Researcher: The target is the bacterial YjdM C-terminal domain-containing protein: MEEMKVVDSNWNELVAGDSITVIQNLKPKWAKDIKKGTAVKNIRLVAGDPELIEGRVEGVVMYLKTCFVKKLTKK

The starting antibody Fv, with heavy (HC) and light (LC) chains each numbered sequentially, is: VH: EVKLVESGGGLVQPGGSLKLSCATSGFDMRRSRMYWVRQNSEKRLEWVAFITGSGDEKFYADIVKGRFTISRDNAKNTLYLQMSRLKSEDTAMYYCTRREIPVVEPESQEDDADDWGQGTLVTVSA VL: DIQMTQTTSSLSASLGDRVTISCRASQDVKKLVNWYQQKPDGTVKLLIFYASKLESGVPSRFSGSGSGTDYSLTISNLEQEDIATYFCQQYYDDSPTFGGGTKLEIL

In silico complex, binder last:
């Protein structure tokens, strides 16, 4: 049985529609650097890959490793 | 290593339909945005449609909305473009292209992440 | 849609020259601009991404610059193999439009 559970860097479950913050500086290839603390809203899950989420940052869609994100629970 | 091979082009009358295929290999199609781009006889490039790596979202140029449908079969590594109600303006070389969706890292990496097929010709003529 | 305008459709130059090809966006595209080369045989190759970053394997005589709405591709020390048509493309939104192209001819 392969149940795919997607969790953030603190082992909190992530589901599509969640918001997250980035927990360290990241350097995407084709876009502006992402500063620690940047919020990403309305994430999507990546089918077949529980270590990734899909997020849009300043107009650019990219994959974020779940070990670099923290779930936002309330604004 | 990366290969994109388009097929299914041909001659069709106005109002007709065609289905284009793009066979892919050498990369993970689930991690790529896949595109159809066309080039007309005046050599203008025009994006036609793209589909996200998940396949949940599809985007179309205004001039093809309602007539064309992009789809992908990740198990078969194949991208499709279903074209219907074809017009003479749709005559073009149709390219299958890919853009790798970047996995964001703490350090920047500069890799080749943009690949184009050789194209398949669609001619719409009475 | 965001319009990408290459006002120069054709450009002639000599071997060894420096040429600059311009591209203007109808709105700020935040440097999310590609430059493509299409050789006479029809093959298309990405040269520059993010306005100024050189794709792997592309000769260093190619460079890109710009921000906001104004972008350019520069080819230094022009060589015979650089005969091609050059297209800019924005990828700021979900309608990744191309410029009209600039054909480079060698005198």
């Amino acid at each position: 049985m392969e149940e795919m559970k997607v969790v953030d860097s603190n082992w909190n479950e992530l589901v599509a529609g969640d918001s997250i913050t980035v927990i360290q500086n990241l350097k995407p290839k084709w876009a502006k650097d992402i500063k620690k603390g940047t919020a990403v809203k309305n994430i999507r899950l990546v089918a077949g890959d529980p270590e990734l989420i899909e997020g849009r940052v300043e107009g650019v869609v990219m994959y974020l490793k779940t070990c670099f994100v923290k779930k936002l629970t309330k604004k | 290593e990366v290969k994109l091979v388009e097929s299914g082009g041909g001659l069709v009358q106005p109002g007709g339909s065609l289905k284009l295929s793009c066979a892919t290999s050498g990369f993970d199609m689930r991690r790529s945005r896949m595109y159809w781009v066309r080039q007309n006889s005046e050599k203008r490039l025009e994006w036609v449609a793209f589909i996200t790596g998940s396949g949940d979202e599809k985007f179309y140029a205004d001039i093809v909305k309602g007539r064309f449908t992009i789809s992908r079969d990740n198990a078969k590594n194949t991208l499709y473009l279903q074209m219907s109600r074809l017009k003479s303006e749709d005559t073009a070389m149709y390219y299958c292209t890919r853009r790798e969706i970047p996995v964001v890292e703490p350090e920047s990496q500069e890799d080749d992440a943009d690949d184009w097929g050789q194209g398949t010709l669609v001619t719409v003529s009475a | 849609d965001i319009q990408m305008t290459q006002t120069t459709s054709s450009l002639s130059a000599s071997l060894g020259d420096r040429v600059t090809i311009s591209c203007r966006a109808s709105q700020d595209v935040k440097k999310l601009v590609n430059w493509y080369q299409q050789k006479p045989d029809g093959t298309v190759k990405l040269l520059i991404f993010y306005a100024s970053k050189l794709e792997s394997g592309v000769p260093s005589r190619f460079s890109g610059s710009g921000s906001g709405t104004d972008y350019s591709l520069t080819i230094s020390n022009l060589e015979q193999e650089d005969i091609a048509t050059y297209f800019c493309q924005q990828y700021y939104d979900d309608s990744p439009t191309f410029g009209g192209g600039t054909k480079l001819e060698i005198l």

Modeller: Every structure and binding outcome here is a prediction, and nothing is measured.

Researcher: The first mutant has HC Val103Glu and Asp111Leu, in CDR-H3. The valine rests against target Leu52, Tyr63 and Lys65, while the aspartate grazes target Lys29.

Modeller: Computed binding drops sharply, and the antibody cannot be placed reliably. Putting charge into a largely nonpolar contact may be costly, though either swap could be responsible.

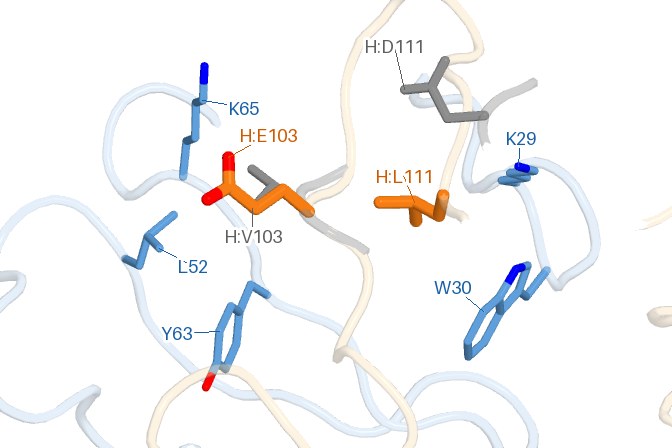
HC Val103Glu and Asp111Leu near target Lys29, Leu52, Tyr63 and Lys65, with old side chains gray, new ones orange and target residues blue. In every panel, a dashed line is a polar contact in that particular model; the description keeps to bonds found in a majority of the models.

Researcher: What about HC Arg31Asn with LC Tyr50Lys? The CDR-H1 arginine pairs with target Asp49 and leans on Tyr63; the CDR-L2 tyrosine covers target Trp30 and Ala31.

Modeller: It ranks about level with the start. HC Asn31 hydrogen-bonds to target Tyr63, and LC Lys50 reaches target Asp33 and the Pro28 and Ala31 backbone. These gains may just offset the lost salt bridge and aromatic packing.

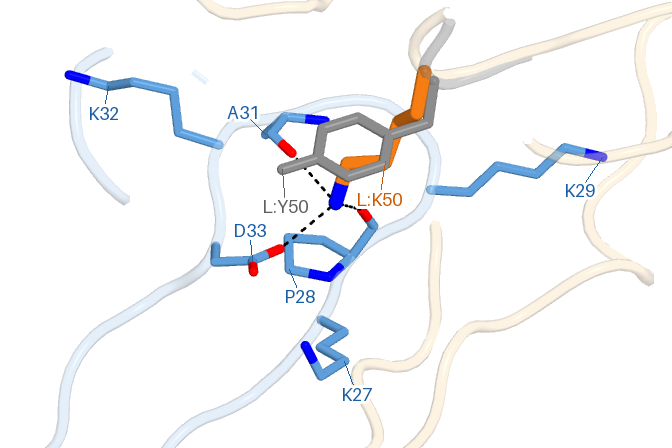
LC Tyr50Lys near target Pro28, Ala31 and Asp33, with the old binder overlaid on the new pose.

Researcher: Next come HC Arg30Leu and Glu110Pro. The arginine's backbone bonds to target Tyr63, and the glutamate has no lasting contact.

Modeller: This outperforms the start in silico and becomes the running best. HC Leu30 keeps the backbone bond, HC Pro110 brushes target Lys29, and HC Asp112 gains a hydrogen bond to target Trp30. Proline might usefully stiffen CDR-H3.

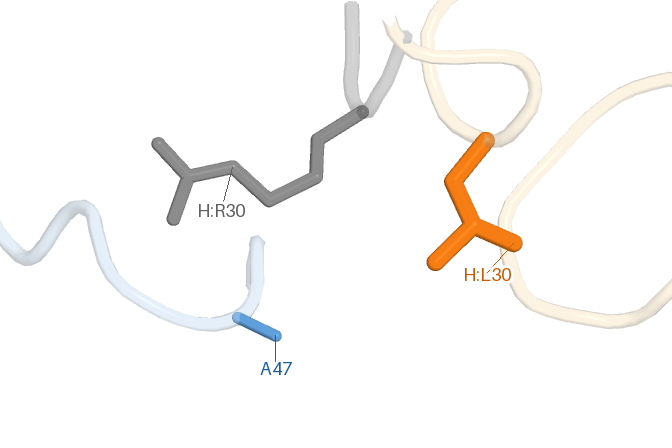
HC Arg30Leu beside target Ala47.

Researcher: And adding HC Thr52Glu and LC Glu55Trp? The CDR-H2 threonine skims target Val61; the CDR-L2 glutamate holds nothing steadily.

Modeller: Computed binding goes up, so both carry forward. HC Glu52 forms a salt bridge with target Arg56, despite nearby target Glu54. LC Trp55 and Leu46 close around target Trp30. Either the charge pair or the extra burial could help.

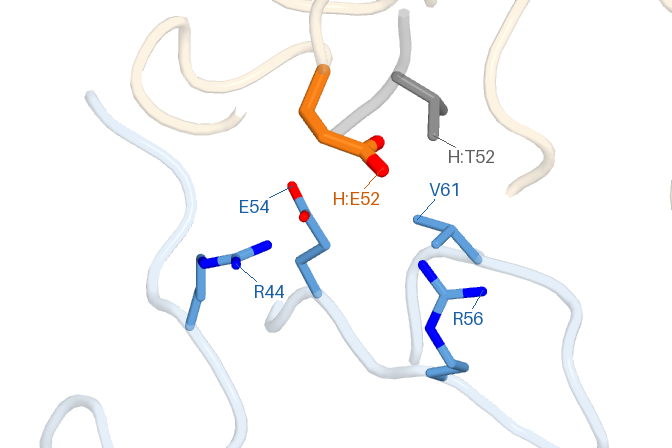
HC Thr52Glu among target Arg44, Glu54, Arg56 and Val61.

Researcher: Now HC Ser54Glu, Asp111Gly and Asp112Pro, plus LC Asp94Tyr. In order, the old residues lightly contact target Arg44 and Glu54, graze Lys29, bond to Trp30 and pair with Arg56.

Modeller: Together they are predicted to destabilize the complex severely. HC Glu54 approaches target Glu54, and LC Tyr94 replaces a salt bridge with packing. HC Glu105 also loses its backbone bond to target Lys27. Repulsion and a disturbed CDR-H3 are both plausible causes.

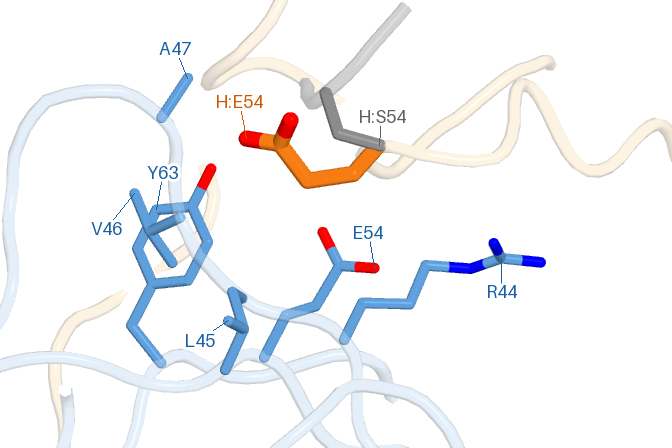
HC Ser54Glu near target Arg44, Val46 and Glu54.

Researcher: What of HC Arg31Ser and LC Asp94Ser? The old residues form salt bridges with target Asp49 and Arg56, respectively.

Modeller: The mutant ranks worse. The serines only just reach target Tyr63 and Arg56, so two charge pairs probably go uncompensated.

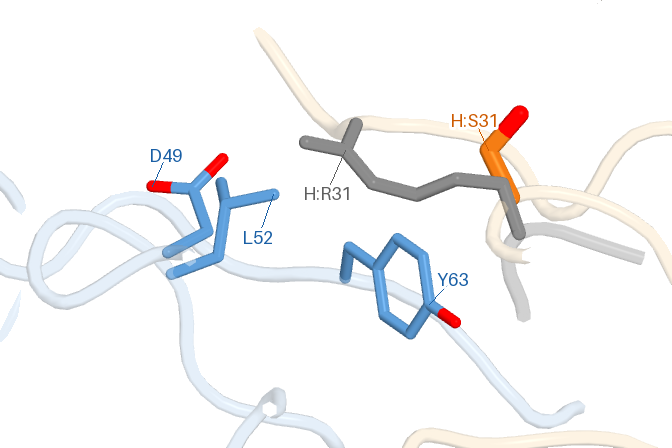
HC Arg31Ser near target Asp49, Leu52 and Tyr63.

Researcher: Consider HC Asp112Gln and LC Leu32Tyr. The aspartate bonds to target Trp30, and the CDR-L1 leucine sits against target Ala31 and Val60.

Modeller: They are predicted to stabilize the complex, giving a new running best. HC Gln112 preserves the bond. LC Tyr32 contacts target Ala31 and Glu58 and hydrogen-bonds to the latter. A ring tipped with a hydroxyl seems suited to this partly polar site.

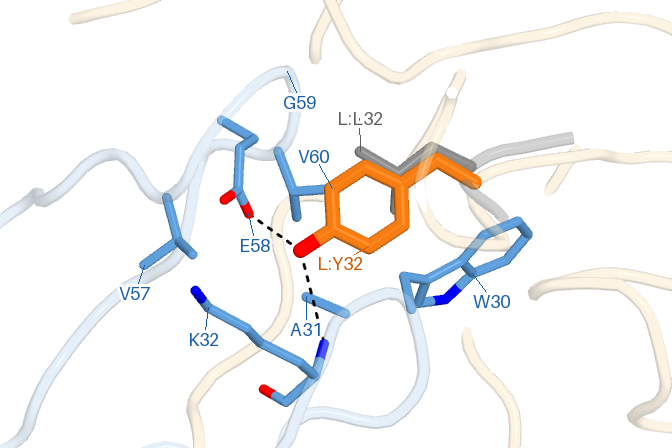
LC Leu32Tyr among target Ala31, Glu58 and Val60.

Researcher: Then HC Arg31Ile, Ser54Gln, Ile101Arg and Glu107Pro? Respectively, the originals engage target Asp49 and Tyr63, bond to the Leu45 backbone, cover Val61 through Tyr63, and brush Lys27.

Modeller: This underperforms badly in silico, with no trustworthy docked arrangement. Arginine may fit poorly on the nonpolar strand surface beneath HC Ile101, but the other swaps confound that reading.

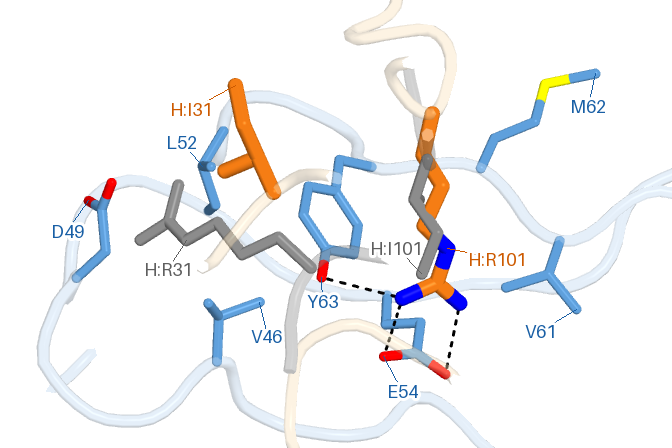
HC Ile101Arg and Arg31Ile near target Asp49, Val61, Met62 and Tyr63.

Researcher: How do HC Asp111Asn and LC Asp94Ala fare? The aspartates currently pair with target Lys29 and Arg56, respectively.

Modeller: Computed binding goes down. HC Asn111 still hydrogen-bonds to target Lys29, but LC Ala94 makes no consistent contact. Removing acids opposite basic residues likely costs attraction.

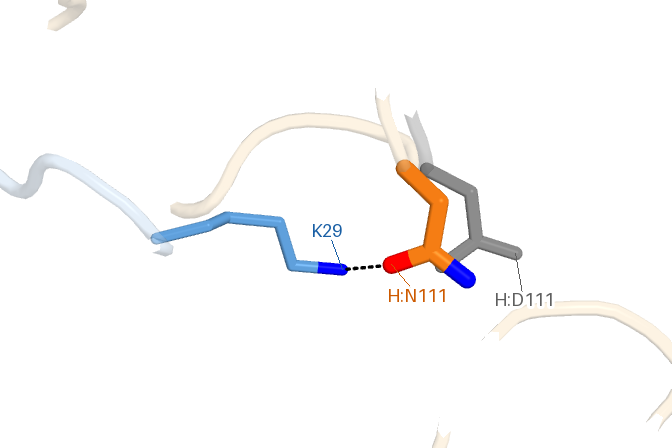
HC Asp111Asn beside target Lys29.

Researcher: Take LC Tyr32Asp and Phe49Leu. The tyrosine engages target Ala31 and Glu58; the framework phenylalanine lies against target Lys29 and Trp30.

Modeller: The pair ranks far worse. LC Asp32 loses both partners, LC Leu49 retains only target Trp30, and HC Arg99 and LC Leu46 slip off that tryptophan. The smaller side chains probably leave this target loop poorly enclosed.

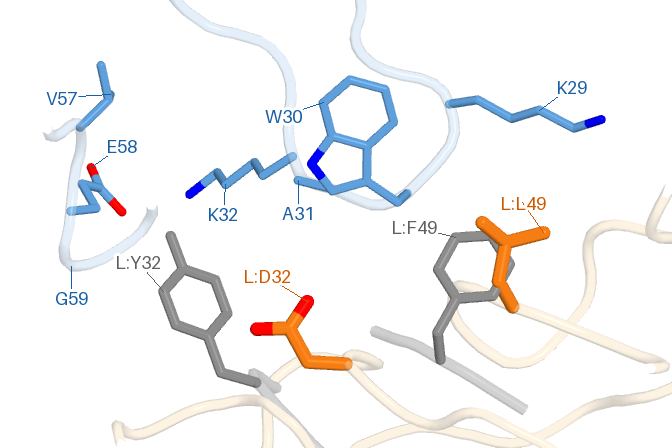
LC Tyr32Asp and Phe49Leu around target Lys29, Trp30, Ala31 and Glu58.

Researcher: What happens with HC Glu57Asp and Pro110Gly? The glutamate pairs with target Arg56, and the proline skims target Lys29.

Modeller: They underperform in silico. HC Asp57 switches to target Arg44 and HC Gly110 makes a backbone bond to target Lys29, but HC Pro102 leaves target Met62. Glycine may loosen the loop, though that is unproven.

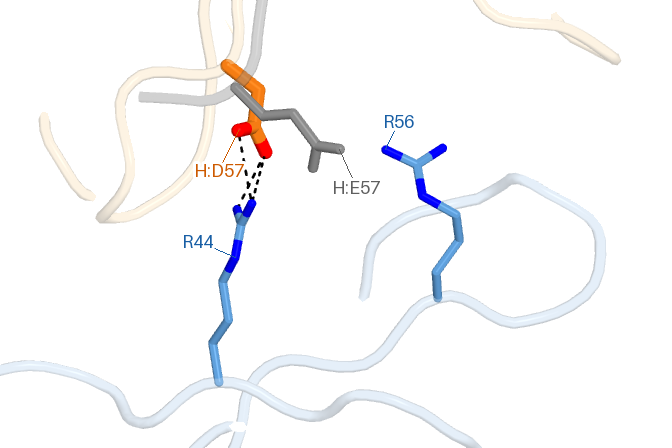
HC Glu57Asp near target Arg44 and Arg56.

Researcher: Next are HC Val104Ala and Ser108Ile, with LC Phe49Tyr and Trp55Glu. The valine contacts target Leu26, Pro28, Met62 and Leu64 and bonds to the Tyr63 backbone. The serine grazes target Lys27. Both aromatics touch target Trp30, the phenylalanine also Lys29.

Modeller: This ranks better, and all four enter the running best. HC Ala104 gives up target Met62 and Leu64 but keeps the backbone bond. LC Tyr49 retains both partners. HC Ile108 and Pro102 now lie against target Lys29, which pairs with the restored LC Glu55. Surrounding both the lysine's hydrocarbon stem and its charged tip may explain the gain.

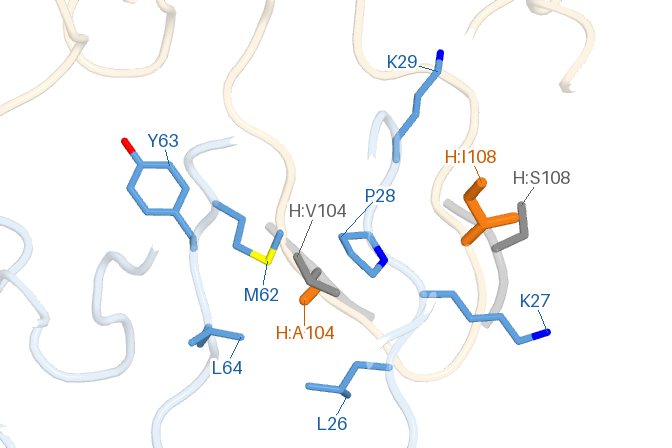
HC Val104Ala and Ser108Ile near target Leu26, Pro28, Lys29 and Tyr63.

Researcher: And HC Pro110Glu with Gln112Asn? Both old residues now make backbone hydrogen bonds with target Lys29.

Modeller: Computed binding is essentially unchanged, so the running best stays. Both bonds survive, and HC Asn112 adds packing against target Lys29 and Trp30. Backbone contacts can plausibly tolerate such side-chain changes.

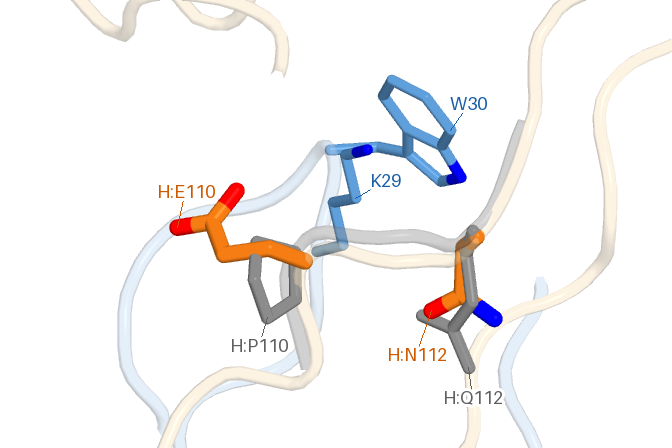
HC Gln112Asn and Pro110Glu beside target Lys29 and Trp30.

Researcher: What about HC Gln112Trp and LC Tyr32Trp? The glutamine has that backbone bond, and the tyrosine contacts target Ala31, Glu58 and Val60.

Modeller: Computed binding falls steeply. HC Trp112 keeps its bond, but LC Trp32 shifts to target Trp30 and Ala31, losing the hydrogen bond to Glu58. HC Pro102 and Ala104 also shed contacts, suggesting that the bulk displaces CDR-H3.

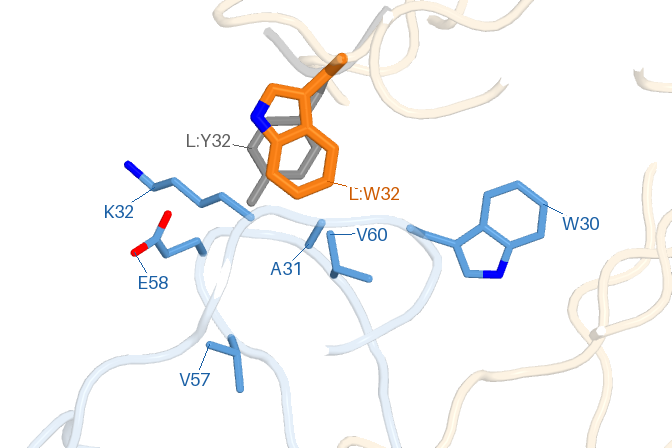
LC Tyr32Trp near target Trp30, Ala31, Glu58 and Val60.

Researcher: Now HC Arg99Asp, Ile101Val and Pro102Gly, plus LC Glu55Phe. The arginine touches target Trp30, and the isoleucine covers Val61 through Tyr63. The proline contacts target Lys29, Trp30, Val60 and Met62 and bonds to the Tyr63 backbone. The glutamate pairs with target Lys29.

Modeller: The mutant ranks much worse, and its placement is too uncertain to read contacts. Losing central packing, loop rigidity and a salt bridge at once is probably too much.

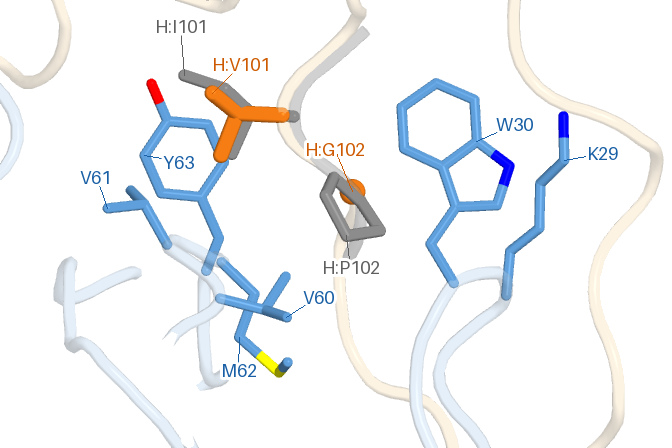
HC Pro102Gly and Ile101Val near target Trp30, Val60, Met62 and Tyr63.

Researcher: How about HC Leu30Ile and Glu100Pro? The leucine now only brushes target Tyr63; the glutamate has a backbone bond with target Trp30.

Modeller: It performs much the same in silico, and neither is kept. HC Ile30 remains peripheral, while HC Pro100 rests against target Trp30, perhaps making up for the lost bond.

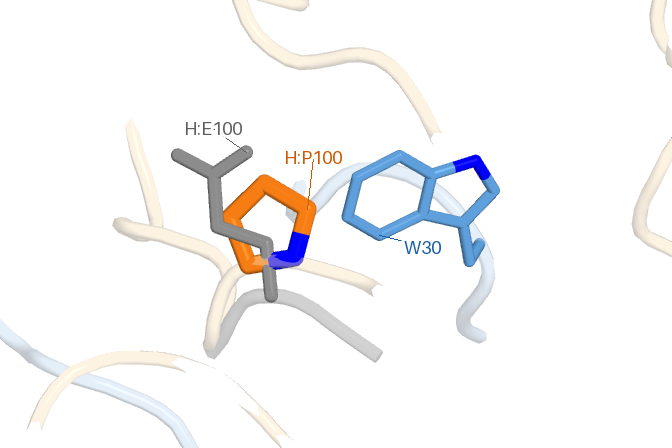
HC Glu100Pro beside target Trp30.

Researcher: Suppose HC Ala104Val and LC Tyr49Phe restore the starting residues. The alanine touches target Leu26 and Pro28, and the tyrosine target Lys29 and Trp30.

Modeller: That is predicted to destabilize the complex. HC Val104 regains target Met62 and Leu64, and LC Phe49 keeps its partners. However, HC Pro102 loses target Lys29 and Val60, and HC Glu100 its bond to target Trp30. At least one of the two earlier swaps therefore matters, possibly because alanine lets the loop seat more closely.

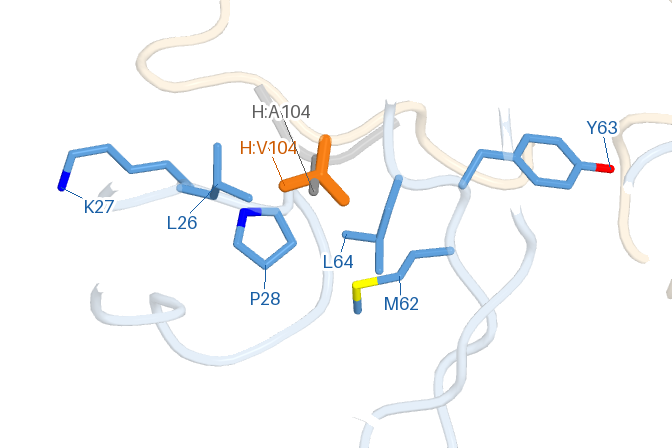
HC Ala104Val among target Leu26, Pro28, Met62 and Leu64.

Researcher: What do HC Pro102Met and LC Tyr50Lys do? The proline lies between target Lys29, Trp30, Val60 and Met62; the tyrosine now contacts target Ala31 and Lys32.

Modeller: They underperform the running best in silico. HC Met102 adds target Pro28 and Ala31 but loses Val60, and LC Lys50 pairs with target Asp33. HC Ala104 also leaves target Pro28. The lysine appeared in a neutral mutant earlier, so losing proline's shape is the likelier cause, though the background differs.

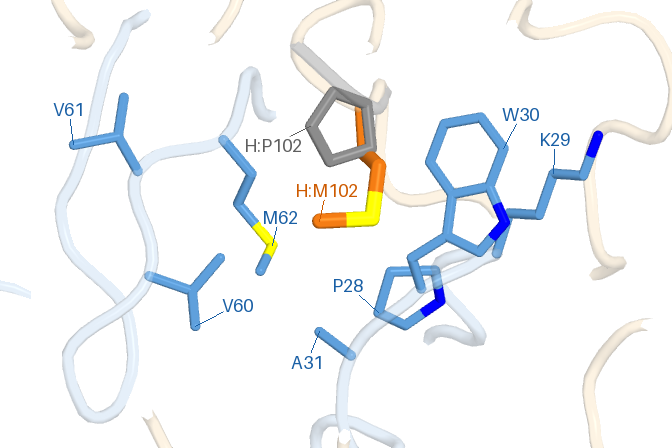
HC Pro102Met among target Pro28, Trp30, Ala31 and Met62.

Researcher: Which design comes out best overall?

Modeller: The one carrying HC Arg30Leu, Thr52Glu, Val104Ala, Ser108Ile, Glu110Pro and Asp112Gln, with LC Leu32Tyr and Phe49Tyr. It ranks far better than the start, with a confidently predicted interface: VH: EVKLVESGGGLVQPGGSLKLSCATSGFDMLRSRMYWVRQNSEKRLEWVAFIEGSGDEKFYADIVKGRFTISRDNAKNTLYLQMSRLKSEDTAMYYCTRREIPVAEPEIQPDQADDWGQGTLVTVSA VL: DIQMTQTTSSLSASLGDRVTISCRASQDVKKYVNWYQQKPDGTVKLLIYYASKLESGVPSRFSGSGSGTDYSLTISNLEQEDIATYFCQQYYDDSPTFGGGTKLEIL

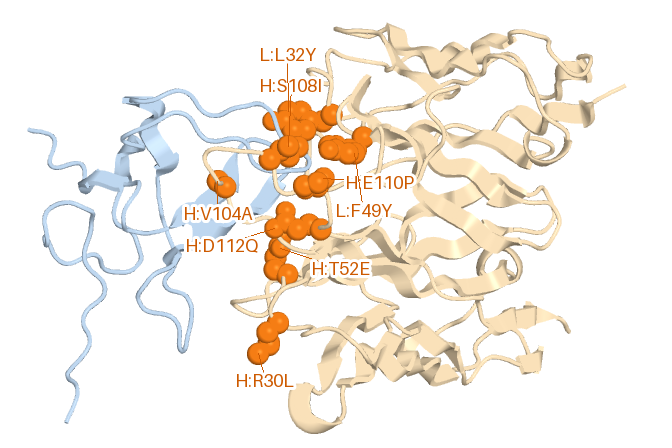
The final complex, with the target pale blue, the binder pale orange and side chains that differ from the start as orange spheres.

Researcher: What does this target want from a binder?

Modeller: Swaps always come in groups, so individual preferences are inferred. The predictions favor a CDR-H3 that makes backbone bonds to target Tyr63 through HC Pro102 and Ala104, and to target Lys27 through HC Glu105. It should be nonpolar at HC 101 and 103, proline at 102 and probably small at 104.

They also favor enclosing target Lys29 and Trp30 with HC Ile108, LC Glu55 and aromatics at LC 49 and 91, while LC Tyr32 bonds to target Glu58. Around this core, LC Asp94 complements target Arg56 and HC Arg31 complements target Asp49, although a hydrogen-bonding asparagine may serve at HC 31.

The predictions argue against charge at HC 101 or 103, glycine in CDR-H3, an acid at HC 54, removing the acid at LC 94, and aspartate or tryptophan at LC 32.